# Refining a minibinder against a YceI family protein

The target is a YceI family protein from Bdellovibrionota, possibly a single domain of it.

Target sequence: MKLFVALSFALISSFALAESKVTLFVTLSPAGSFQAVSKKVKGNLVKQGDNFTADKITVSIESFNTGIDLRDEHTWKHMNSSKHPKATLTDLKAQGGKATAMLEVNGEKRPVNITYTTKNDEVVAKFSVKASDFKMAKAEYLGVGVEDTINVETILPYKAK

Starting minibinder: GKEELKEIVSKLSPEEKKEVVEEFKQRVTHAALIVIYVDDKEQVKPLKKLIKRAKELLKQPEIDLVEALEIIEEIDEQIEKIEKYEKEQKKKNQ

Computed backbone of the complex, before any changes:
């Protein structure tokens, strides 16, 4: 009886863990931080041996939420979502916990260096970008505002082949 | 009022005073982002003045906690007004 309940719980947990997520960690000056979170990441991540491959991984800019309606709208506008509605990752080369790729945001394409770990059927990937490298204006007033370096965490399910 | 805030500050522990300073910094940063987000420059003028007051206070080696709490209260009032105004403007633009 207890084993049957544990198996049922594990199945529910596996279904819930299939969800993808991108989190942007935004640091504020002189203090504070906020997160922008999207659960609408698209892309098929496939593990072959020690390698991960994907064709293209995308996320809609307007799928990011910061917890404050006005901040959501400004974030989307700041990332130029009307003209460039998606952040796109291409040319993924991933092996042994390290990856490289080309990230395109706001029409600007830049290489990124990614570290990742795997757990069960998910990859947890981390990298940093500078908003200024993507031609985003600095969001500040009187020296108070958003710091240029944005830390990114991505959780993606994968399928083994 | 100011007299209530003075009484509150006089009873704060050293750790609670640190928490007030951190809350103050976070509110000022939030206020600055609201100033950046809101297009209507007239609506954010009072908030801009509060941020300027707050920046002067942050230069002090030991921040005046009574003034910091006053600024926090005024920031919160102004943000509430701005949020109501923005909600009304969205209805007009539907």
């Amino acid at each position: 009886m207890k084993l049957f309940v544990a198996l049922s719980f594990a199945l529910i947990s596996s279904f819930a863990l299939a969800e993808s997520k991108v989190t942007l960690f935004v640091t504020l000056s002189p203090a504070g931080s906020f997160q922008a979170v999207s659960k609408k990441v698209k892309g098929n991540l496939v593990k072959q041996g020690d390698n991960f491959t994907a064709d293209k991984i995308t996320v809609s800019i307007e799928s990011f939420n910061t917890g404050i309606d006005l901040r959501d709208e400004h974030t989307w506008k700041h990332m130029n979502s009307s003209k460039h509605p998606k952040a796109t990752l291409t040319d993924l080369k991933a092996q042994g916990g390290k990856a490289t790729a080309m990230l395109e945001v706001n029409g600007e394409k830049r290489p990124v260096n990614i570290t990742y770990t795997t757990k069960n059927d998910e990859v947890v990937a981390k990298f940093s970008v500078k908003a200024s490298d993507f031609k985003m204006a600095k969001a500040e007033y009187l020296g108070v505002g958003v710091e240029d370096t944005i830390n990114v965490e991505t959780i993606l399910p994968y399928k083994a082949k | 009022g100011k007299e209530e805030l003075k009484e509150i500050v006089s009873k704060l522990s050293p750790e609670e005073k640190k928490e007030v300073v951190e809350e103050f910094k976070q509110r000022v940063t939030h206020a600055a982002l609201i100033v950046i987000y809101v297009d209507d420059k007239e609506q954010v003028k009072p908030l801009k003045k509060l941020i300027k007051r707050a920046k002067e206070l942050l230069k002090q080696p030991e921040i005046d906690l009574v003034e910091a709490l006053e600024i926090i209260e005024e920031i919160d009032e102004q943000i509430e007004k701005i949020e109501k105004y923005e909600k009304e403007q969205k209805k007009k633009n539907q």

None of these binders was made or tested, so all structures and binding effects are predictions.

## Trial 1

Changing valine 28 to leucine and leucine 58 to methionine strengthened the modelled interaction, making this variant the running best. The binder's old residues, in helices 2 and 3, only grazed the target's Val144 and Pro30, respectively. Their replacements packed against those loop residues, probably because longer nonpolar side chains bridged the gaps.

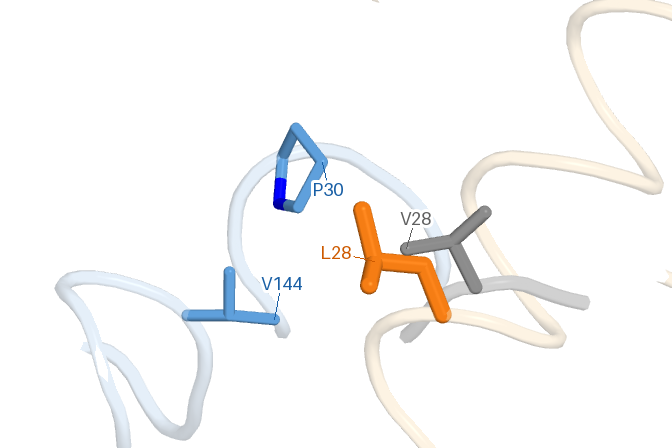
Valine 28 to leucine near the target's Pro30 and Val144, with the old side chain gray, the new one orange and target residues blue. These views use one predicted model apiece and draw its polar contacts as dashes; some don't hold up in repeat predictions, and the text doesn't count them.

## Trial 2

With alanine 32 to leucine and glutamate 86 to alanine, predicted binding was much weaker, and the running best stayed. The binder's Ala32 (helix 2) had rested against the target's Val144, and its Glu86 (helix 4) against the target's Leu70. The variant could not be placed reliably, so crowding at 32 and the loss of glutamate at 86 were only possible explanations.

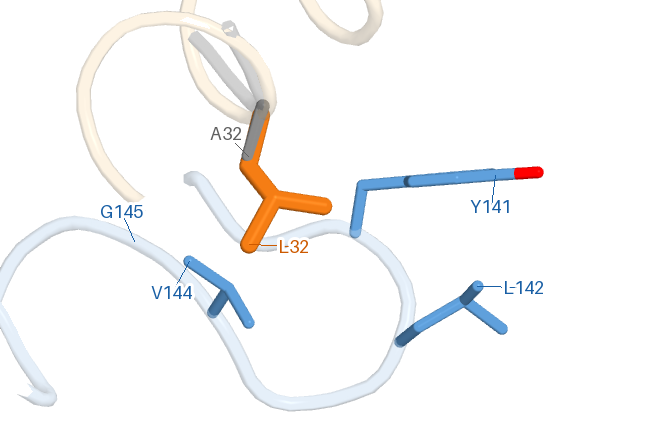
Alanine 32 to leucine, laid onto the earlier design's pose, near the target's Tyr141, Leu142 and Val144.

## Trial 3

Leucine 28 to valine, threonine 29 to glutamine and leucine 33 to phenylalanine, all in helix 2, greatly weakened the modelled interaction and were discarded. The original trio had packed against the target's Leu28 and Val144, with the binder's Thr29 also hydrogen bonding to the backbone of the target's Ser29 and Ala31. No dependable binding arrangement emerged. Larger side chains at 29 and 33 may have fitted poorly.

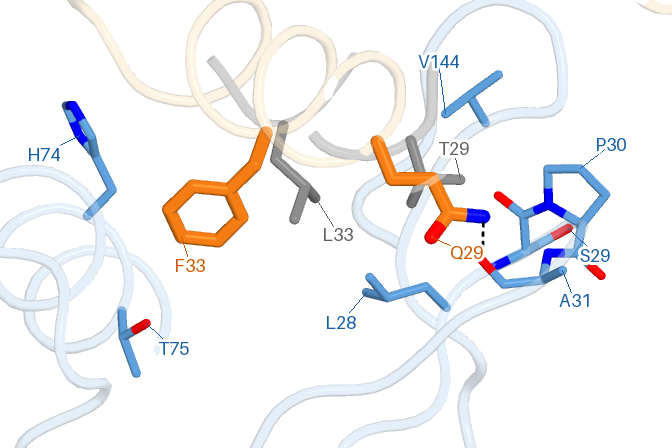
Threonine 29 to glutamine and leucine 33 to phenylalanine, with the target's Leu28, Ser29, Ala31 and Val144.

## Trial 4

Predicted binding was weaker after lysine 25 to glutamate, lysine 52 to arginine and glutamate 83 to isoleucine, so none was kept. Position 25 (helix 2) still lay against the target's Pro30 and Ala31, but with reversed charge. Position 52 (helix 3) loosened from the target's Leu142, and position 83 (helix 4) from its Leu70, which may have contributed.

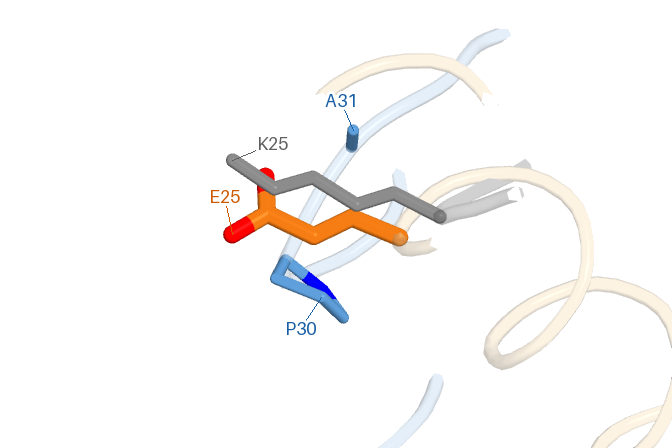
Lysine 25 to glutamate beside the target's Pro30 and Ala31.

## Trial 5

Threonine 29 to serine, isoleucine 34 to leucine and tyrosine 37 to phenylalanine gave a stronger modelled interaction and a new running best. All lay in helix 2. Serine retained the hydroxyl and its backbone hydrogen bonds, while giving up packing on the target's Val144. The binder's Leu34 only brushed the target's Leu70, where isoleucine had packed. Phenylalanine lost a hydrogen bond to the target's His78 but stayed against His74 and His78 and added Ala139. That site may have needed the ring more than the hydroxyl, although no replacement was tried alone.

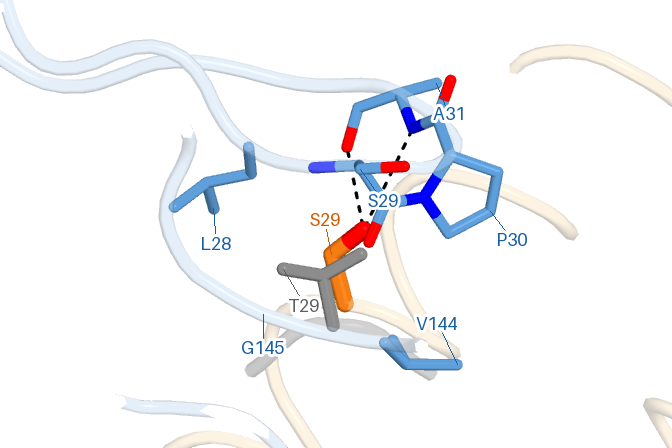
Threonine 29 to serine near the target's Leu28, Ser29, Ala31 and Val144.

## Trial 6

Glutamate 7 to lysine and lysine 48 to glutamine left predicted binding about the same, and the running best stood. Position 7 (helix 1) had no lasting target contact either way. In helix 3, glutamine lay against the target's Tyr141 as lysine had, suggesting that this contact did not need a positive charge.

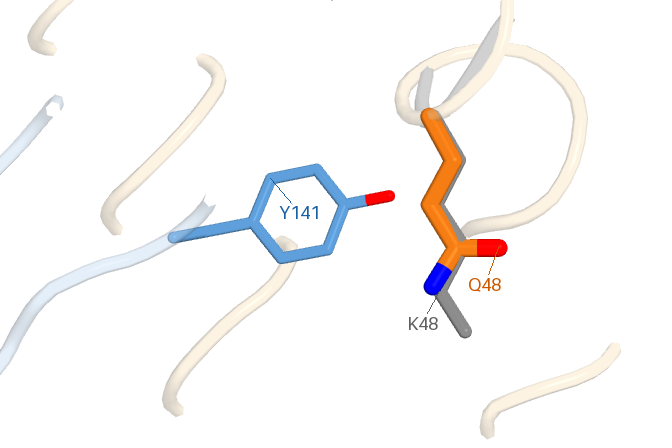
Lysine 48 to glutamine beside the target's Tyr141.

## Trial 7

Pairing proline 14 to glutamate with lysine 48 to glutamine made little difference to the modelled interaction, and neither was adopted here. Position 14, at the start of helix 2, stayed clear of the target, while glutamine again preserved the packing on the target's Tyr141.

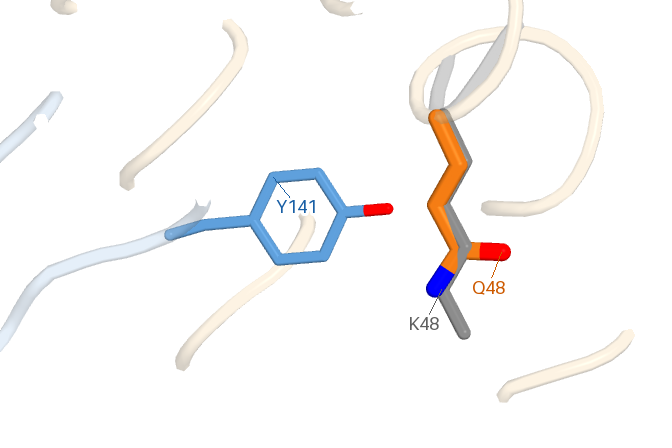
Lysine 48 to glutamine, with the target's Tyr141.

## Trial 8

Glutamine 26 to glutamate, histidine 30 to glutamate and lysine 48 to glutamine made predicted binding stronger, and all entered the running best. Position 26 still packed against the target's Ala31 and Gly32, position 48 still met its Tyr141, and position 30 had no persistent contact. Since glutamine at 48 had twice appeared neutral, the helix 2 glutamates were the likelier cause. Their negative charge may have mattered, but the contacts did not explain the gain.

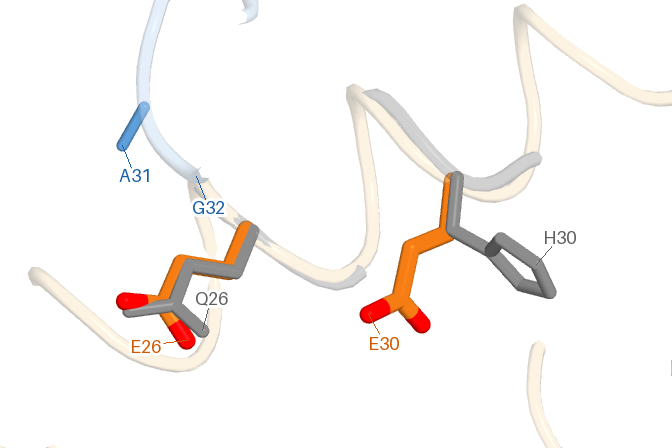
Glutamine 26 to glutamate and histidine 30 to glutamate, with the target's Ala31 and Gly32.

## Trial 9

The modelled interaction weakened with lysine 25 to leucine, leucine 34 to glutamine and glutamate 86 to glutamine, which were dropped. Positions 25 and 86 lost their charges but kept packing on the target's Pro30 and Leu70, respectively. Position 34 lost a faint touch with the target's His74, and the binder's Lys55 stopped packing on the target's Leu142. Either altered charge or looser packing could have been responsible.

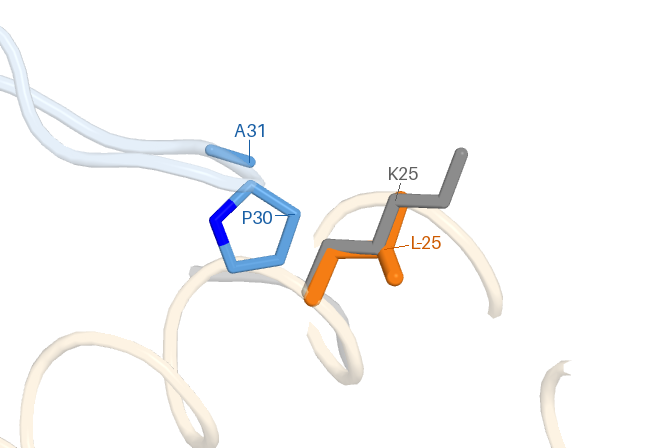
Lysine 25 to leucine near the target's Pro30 and Ala31.

## Trial 10

Glutamate 22 to proline and glutamate 86 to methionine made predicted binding much weaker, leaving the running best in place. The contacts offered no explanation: position 22 still skimmed the target's Ala31, and position 86 still packed on its Leu70. Proline lacks a backbone amide hydrogen and may have disturbed helix 2, and the pair also removed negative charge.

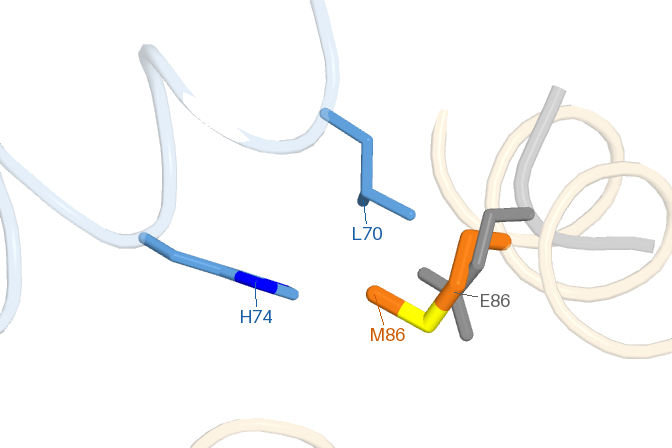
Glutamate 86 to methionine near the target's Leu70 and His74.

## Trial 11

After aspartate 39 to arginine and lysine 55 to isoleucine, the modelled interaction was essentially unchanged, and the variant was not retained. Position 39, in a loop, lost its salt bridge to the target's Lys77. Position 55 (helix 3) lost a hydrogen bond to the backbone of the target's Leu142, but packed on Val144 as well as Leu142. Either the added nonpolar contact compensated, or those polar bonds contributed little.

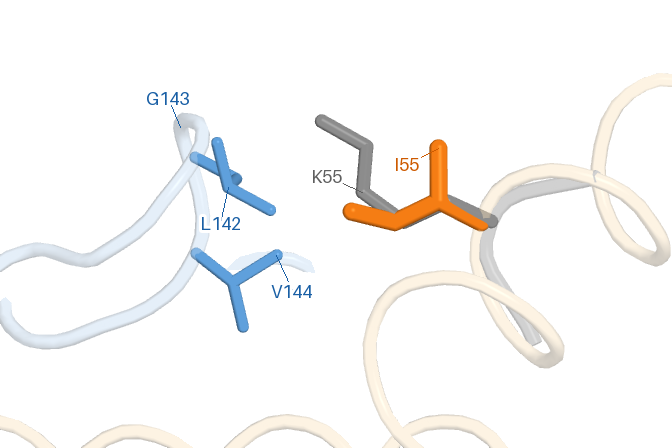
Lysine 55 to isoleucine beside the target's Leu142 and Val144.

## Trial 12

Glycine 1 to asparagine, proline 14 to glutamate, valine 35 to tyrosine and glutamine 89 to lysine strengthened predicted binding and formed the next running best. Of these, only position 35 (helix 2) steadily touched the target, packing on Tyr141 before and after. An aromatic ring offers more surface than valine, making this a plausible but unproven source of the gain. Elsewhere, the binder's Gln48 gained a hydrogen bond to the target's Tyr141 and its Lys55 packed on the target's Val144, while its Lys52 eased away from the target's Leu142.

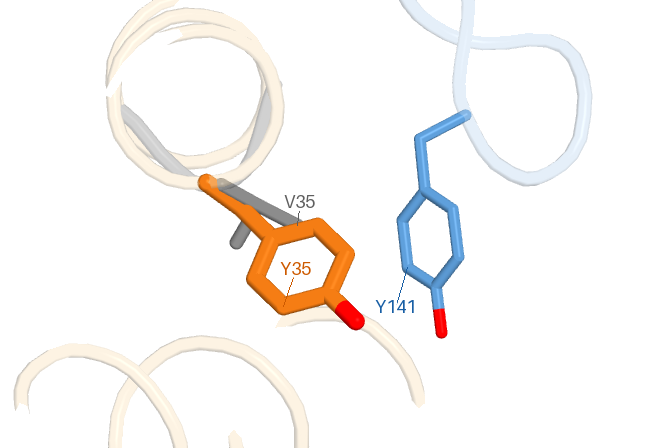
Valine 35 to tyrosine against the target's Tyr141.

## Trial 13

Valine 38 to glutamine and lysine 52 to methionine produced a weaker modelled interaction and were set aside. In the loop after helix 2, glutamine formed a hydrogen bond to the target's His74, which valine had only grazed. Methionine lost lysine's charge and its light touch on the target's Tyr141. A new hydrogen bond must repay the cost of shedding water, and this one may have offered little net benefit.

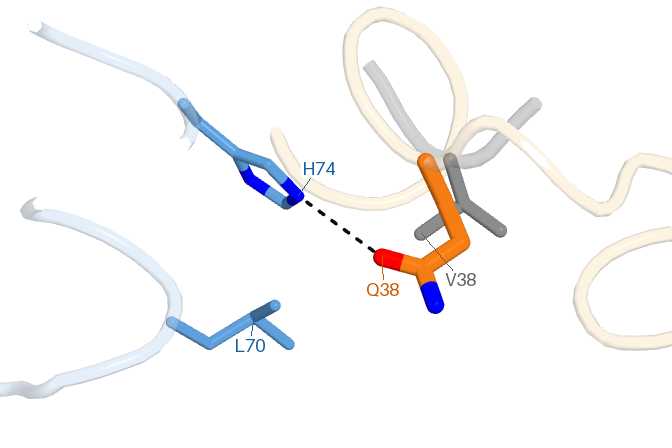
Valine 38 to glutamine near the target's Leu70 and His74.

## Trial 14

Predicted binding became far weaker with isoleucine 36 to leucine, glutamine 48 to histidine and glutamate 86 to valine, and the running best held. Position 36 (helix 2) still packed along the target's Ala139, Glu140 and Tyr141. Histidine kept the hydrogen bond to the target's Tyr141 but not the packing, and valine scarcely reached the target's Leu70.

The binder's Phe37 traded the target's His78 and Ala139 for Leu70 and Arg71, and its Asp39 lost the salt bridge. Although the binder's Ile51 gained the target's Leu142, the rearranged interface appeared to fit less well.

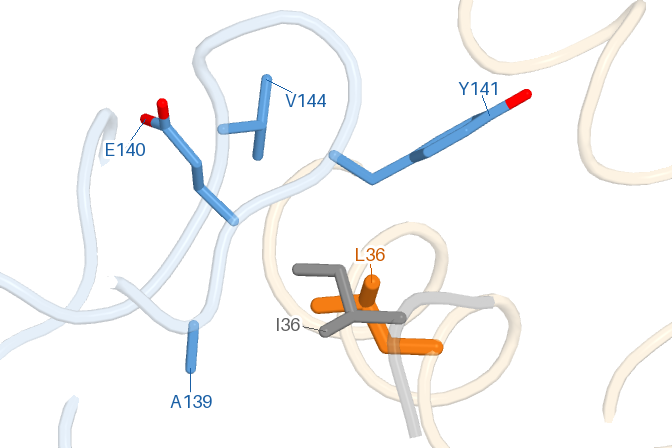
Isoleucine 36 to leucine beside the target's Ala139, Glu140 and Tyr141.

## Trial 15

Glutamate 26 to alanine, glutamine 48 to leucine and glutamate 86 to tyrosine sharply weakened the modelled interaction and went no further. Short alanine made only glancing contact with the target's Ala31 and Gly32. Leucine packed on the target's Tyr141 but could not hydrogen bond, and tyrosine kept the contact with the target's Leu70. The binder's Asp39 also lost its salt bridge. Nonpolar surface seemed a poor substitute for these polar groups taken together.

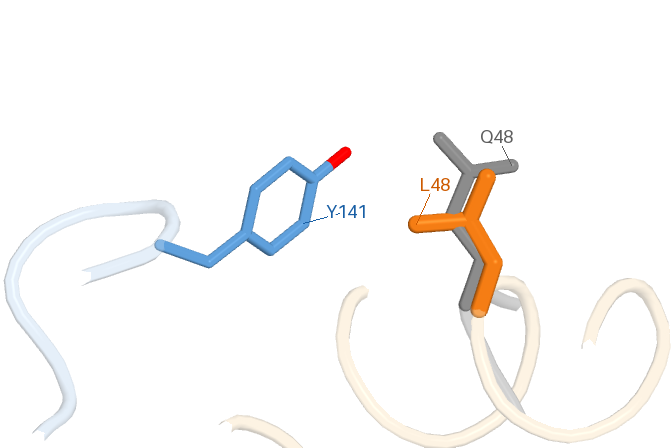
Glutamine 48 to leucine beside the target's Tyr141.

## Trial 16

With glutamate 26 to leucine and valine 38 to asparagine, predicted binding was weaker, so the running best remained. Leucine kept contact with the target's Ala31 but lost Gly32, while asparagine packed on and hydrogen bonded to the target's His74. As in trial 13, an amide at 38 added a bond without an overall gain, though losing the binder's Glu26 could have masked a benefit.

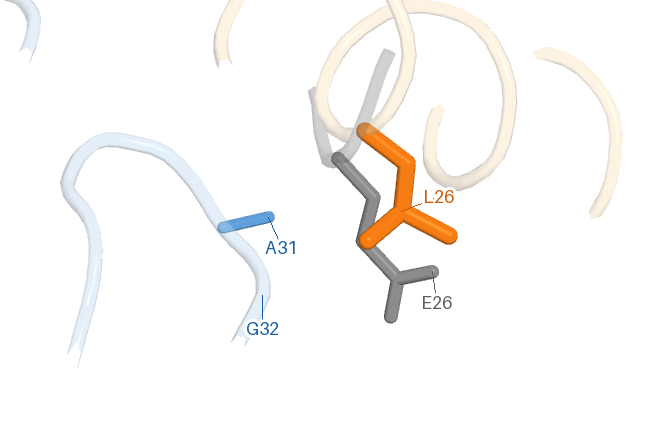
Glutamate 26 to leucine near the target's Ala31 and Gly32.

## Trial 17

Lysine 25 to methionine, glutamate 83 to aspartate and glutamate 86 to aspartate left the modelled interaction much weaker and were not kept. Methionine packed on the target's Ala31 in addition to Pro30. The shorter acid at 83 lost faint contacts with the target's Ile68 and Leu70, while that at 86 still met Leu70. The binder's Lys55 also lost the target's Val144. Both acids kept their charge, so side-chain length may have mattered in helix 4, though removing the binder's Lys25 was another candidate.

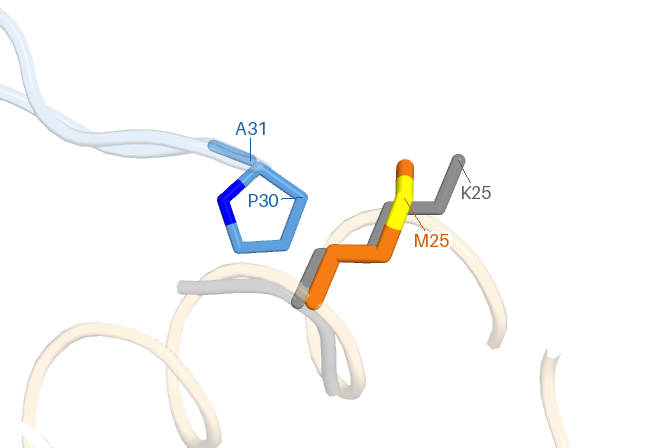
Lysine 25 to methionine beside the target's Pro30 and Ala31.

## Trial 18

Leucine 33 to phenylalanine, lysine 55 to arginine, methionine 58 to proline and lysine 90 to phenylalanine greatly weakened predicted binding, and none was carried forward. The binder shifted on the target. Position 33 left the target's Leu28 and Val146 for Phe34, Arg71, His74 and Thr75, and position 55 left Leu142 and Val144 for Pro30. Position 58 lost the target's Pro30, and position 90 (helix 4) lost its salt bridge to the target's Glu73.

The binder's Ser29 and Glu30 found new partners, but its Lys25 and Glu26 lost their packing. A bulky ring at 33, also present in trial 3, or a proline in helix 3 could have driven the shift.

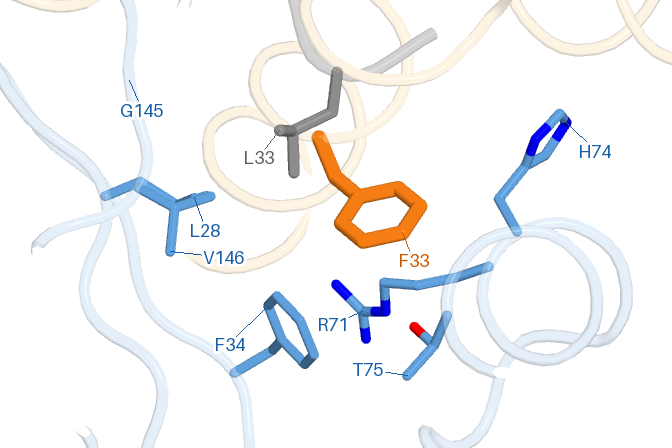
Leucine 33 to phenylalanine among the target's Leu28, Phe34, Arg71, His74, Thr75 and Val146.

## The final design and what the target favors

The best design overall came from trial 12 and combined the replacements from trials 1, 5, 8 and 12. Its predicted binding was far stronger than that of the start, and its interface was modelled with confidence.

Final sequence: NKEELKEIVSKLSEEEKKEVVEEFKERLSEAALLYIFVDDKEQVKPLQKLIKRAKELMKQPEIDLVEALEIIEEIDEQIEKIEKYEKEKKKKNQ

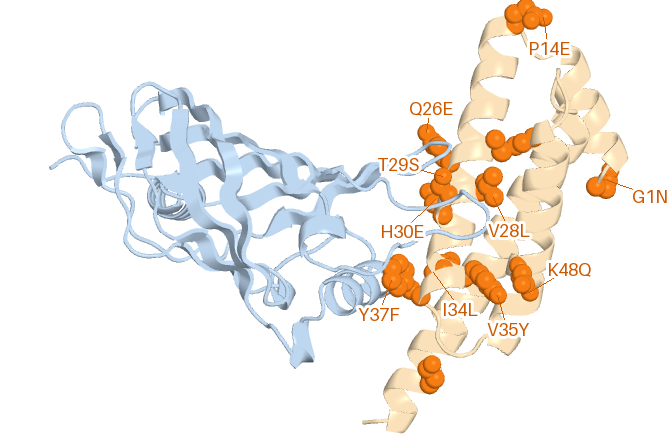
The final complex, with the target pale blue, the binder pale orange and side chains that differ from the start as orange spheres.

The predictions favored nonpolar packing along the target's loops. The binder's Leu28 and Met58 covered the target's Pro30, its Leu28 and small Ala32 met the target's Val144, and its Leu33 fitted against the target's Leu28 and Val146. The target's Tyr141 was surrounded by the binder's aromatic Tyr35, aliphatic Ile36 and Ile51, and hydrogen-bonding Gln48. Against the target's helical His74 and His78, an aromatic ring at binder position 37 served well.

Among polar binder residues, the models favored a small hydroxyl side chain at 29 to bond with the target's backbone, along with Lys25, Glu26 and Glu86. Every variant that replaced Glu86, beside the target's Leu70, had weaker predicted binding, even when packing survived. The binder's Lys90 paired with the target's Glu73, while the polar bonds of its Asp39 and Lys55 appeared more negotiable.

The predictions argued against larger side chains at binder positions 29, 32 and 33, prolines at helical positions 22 and 58, and amides at 38 added for a hydrogen bond. Because replacements always came in groups, these preferences remain inferences, best supported where the same pattern recurred.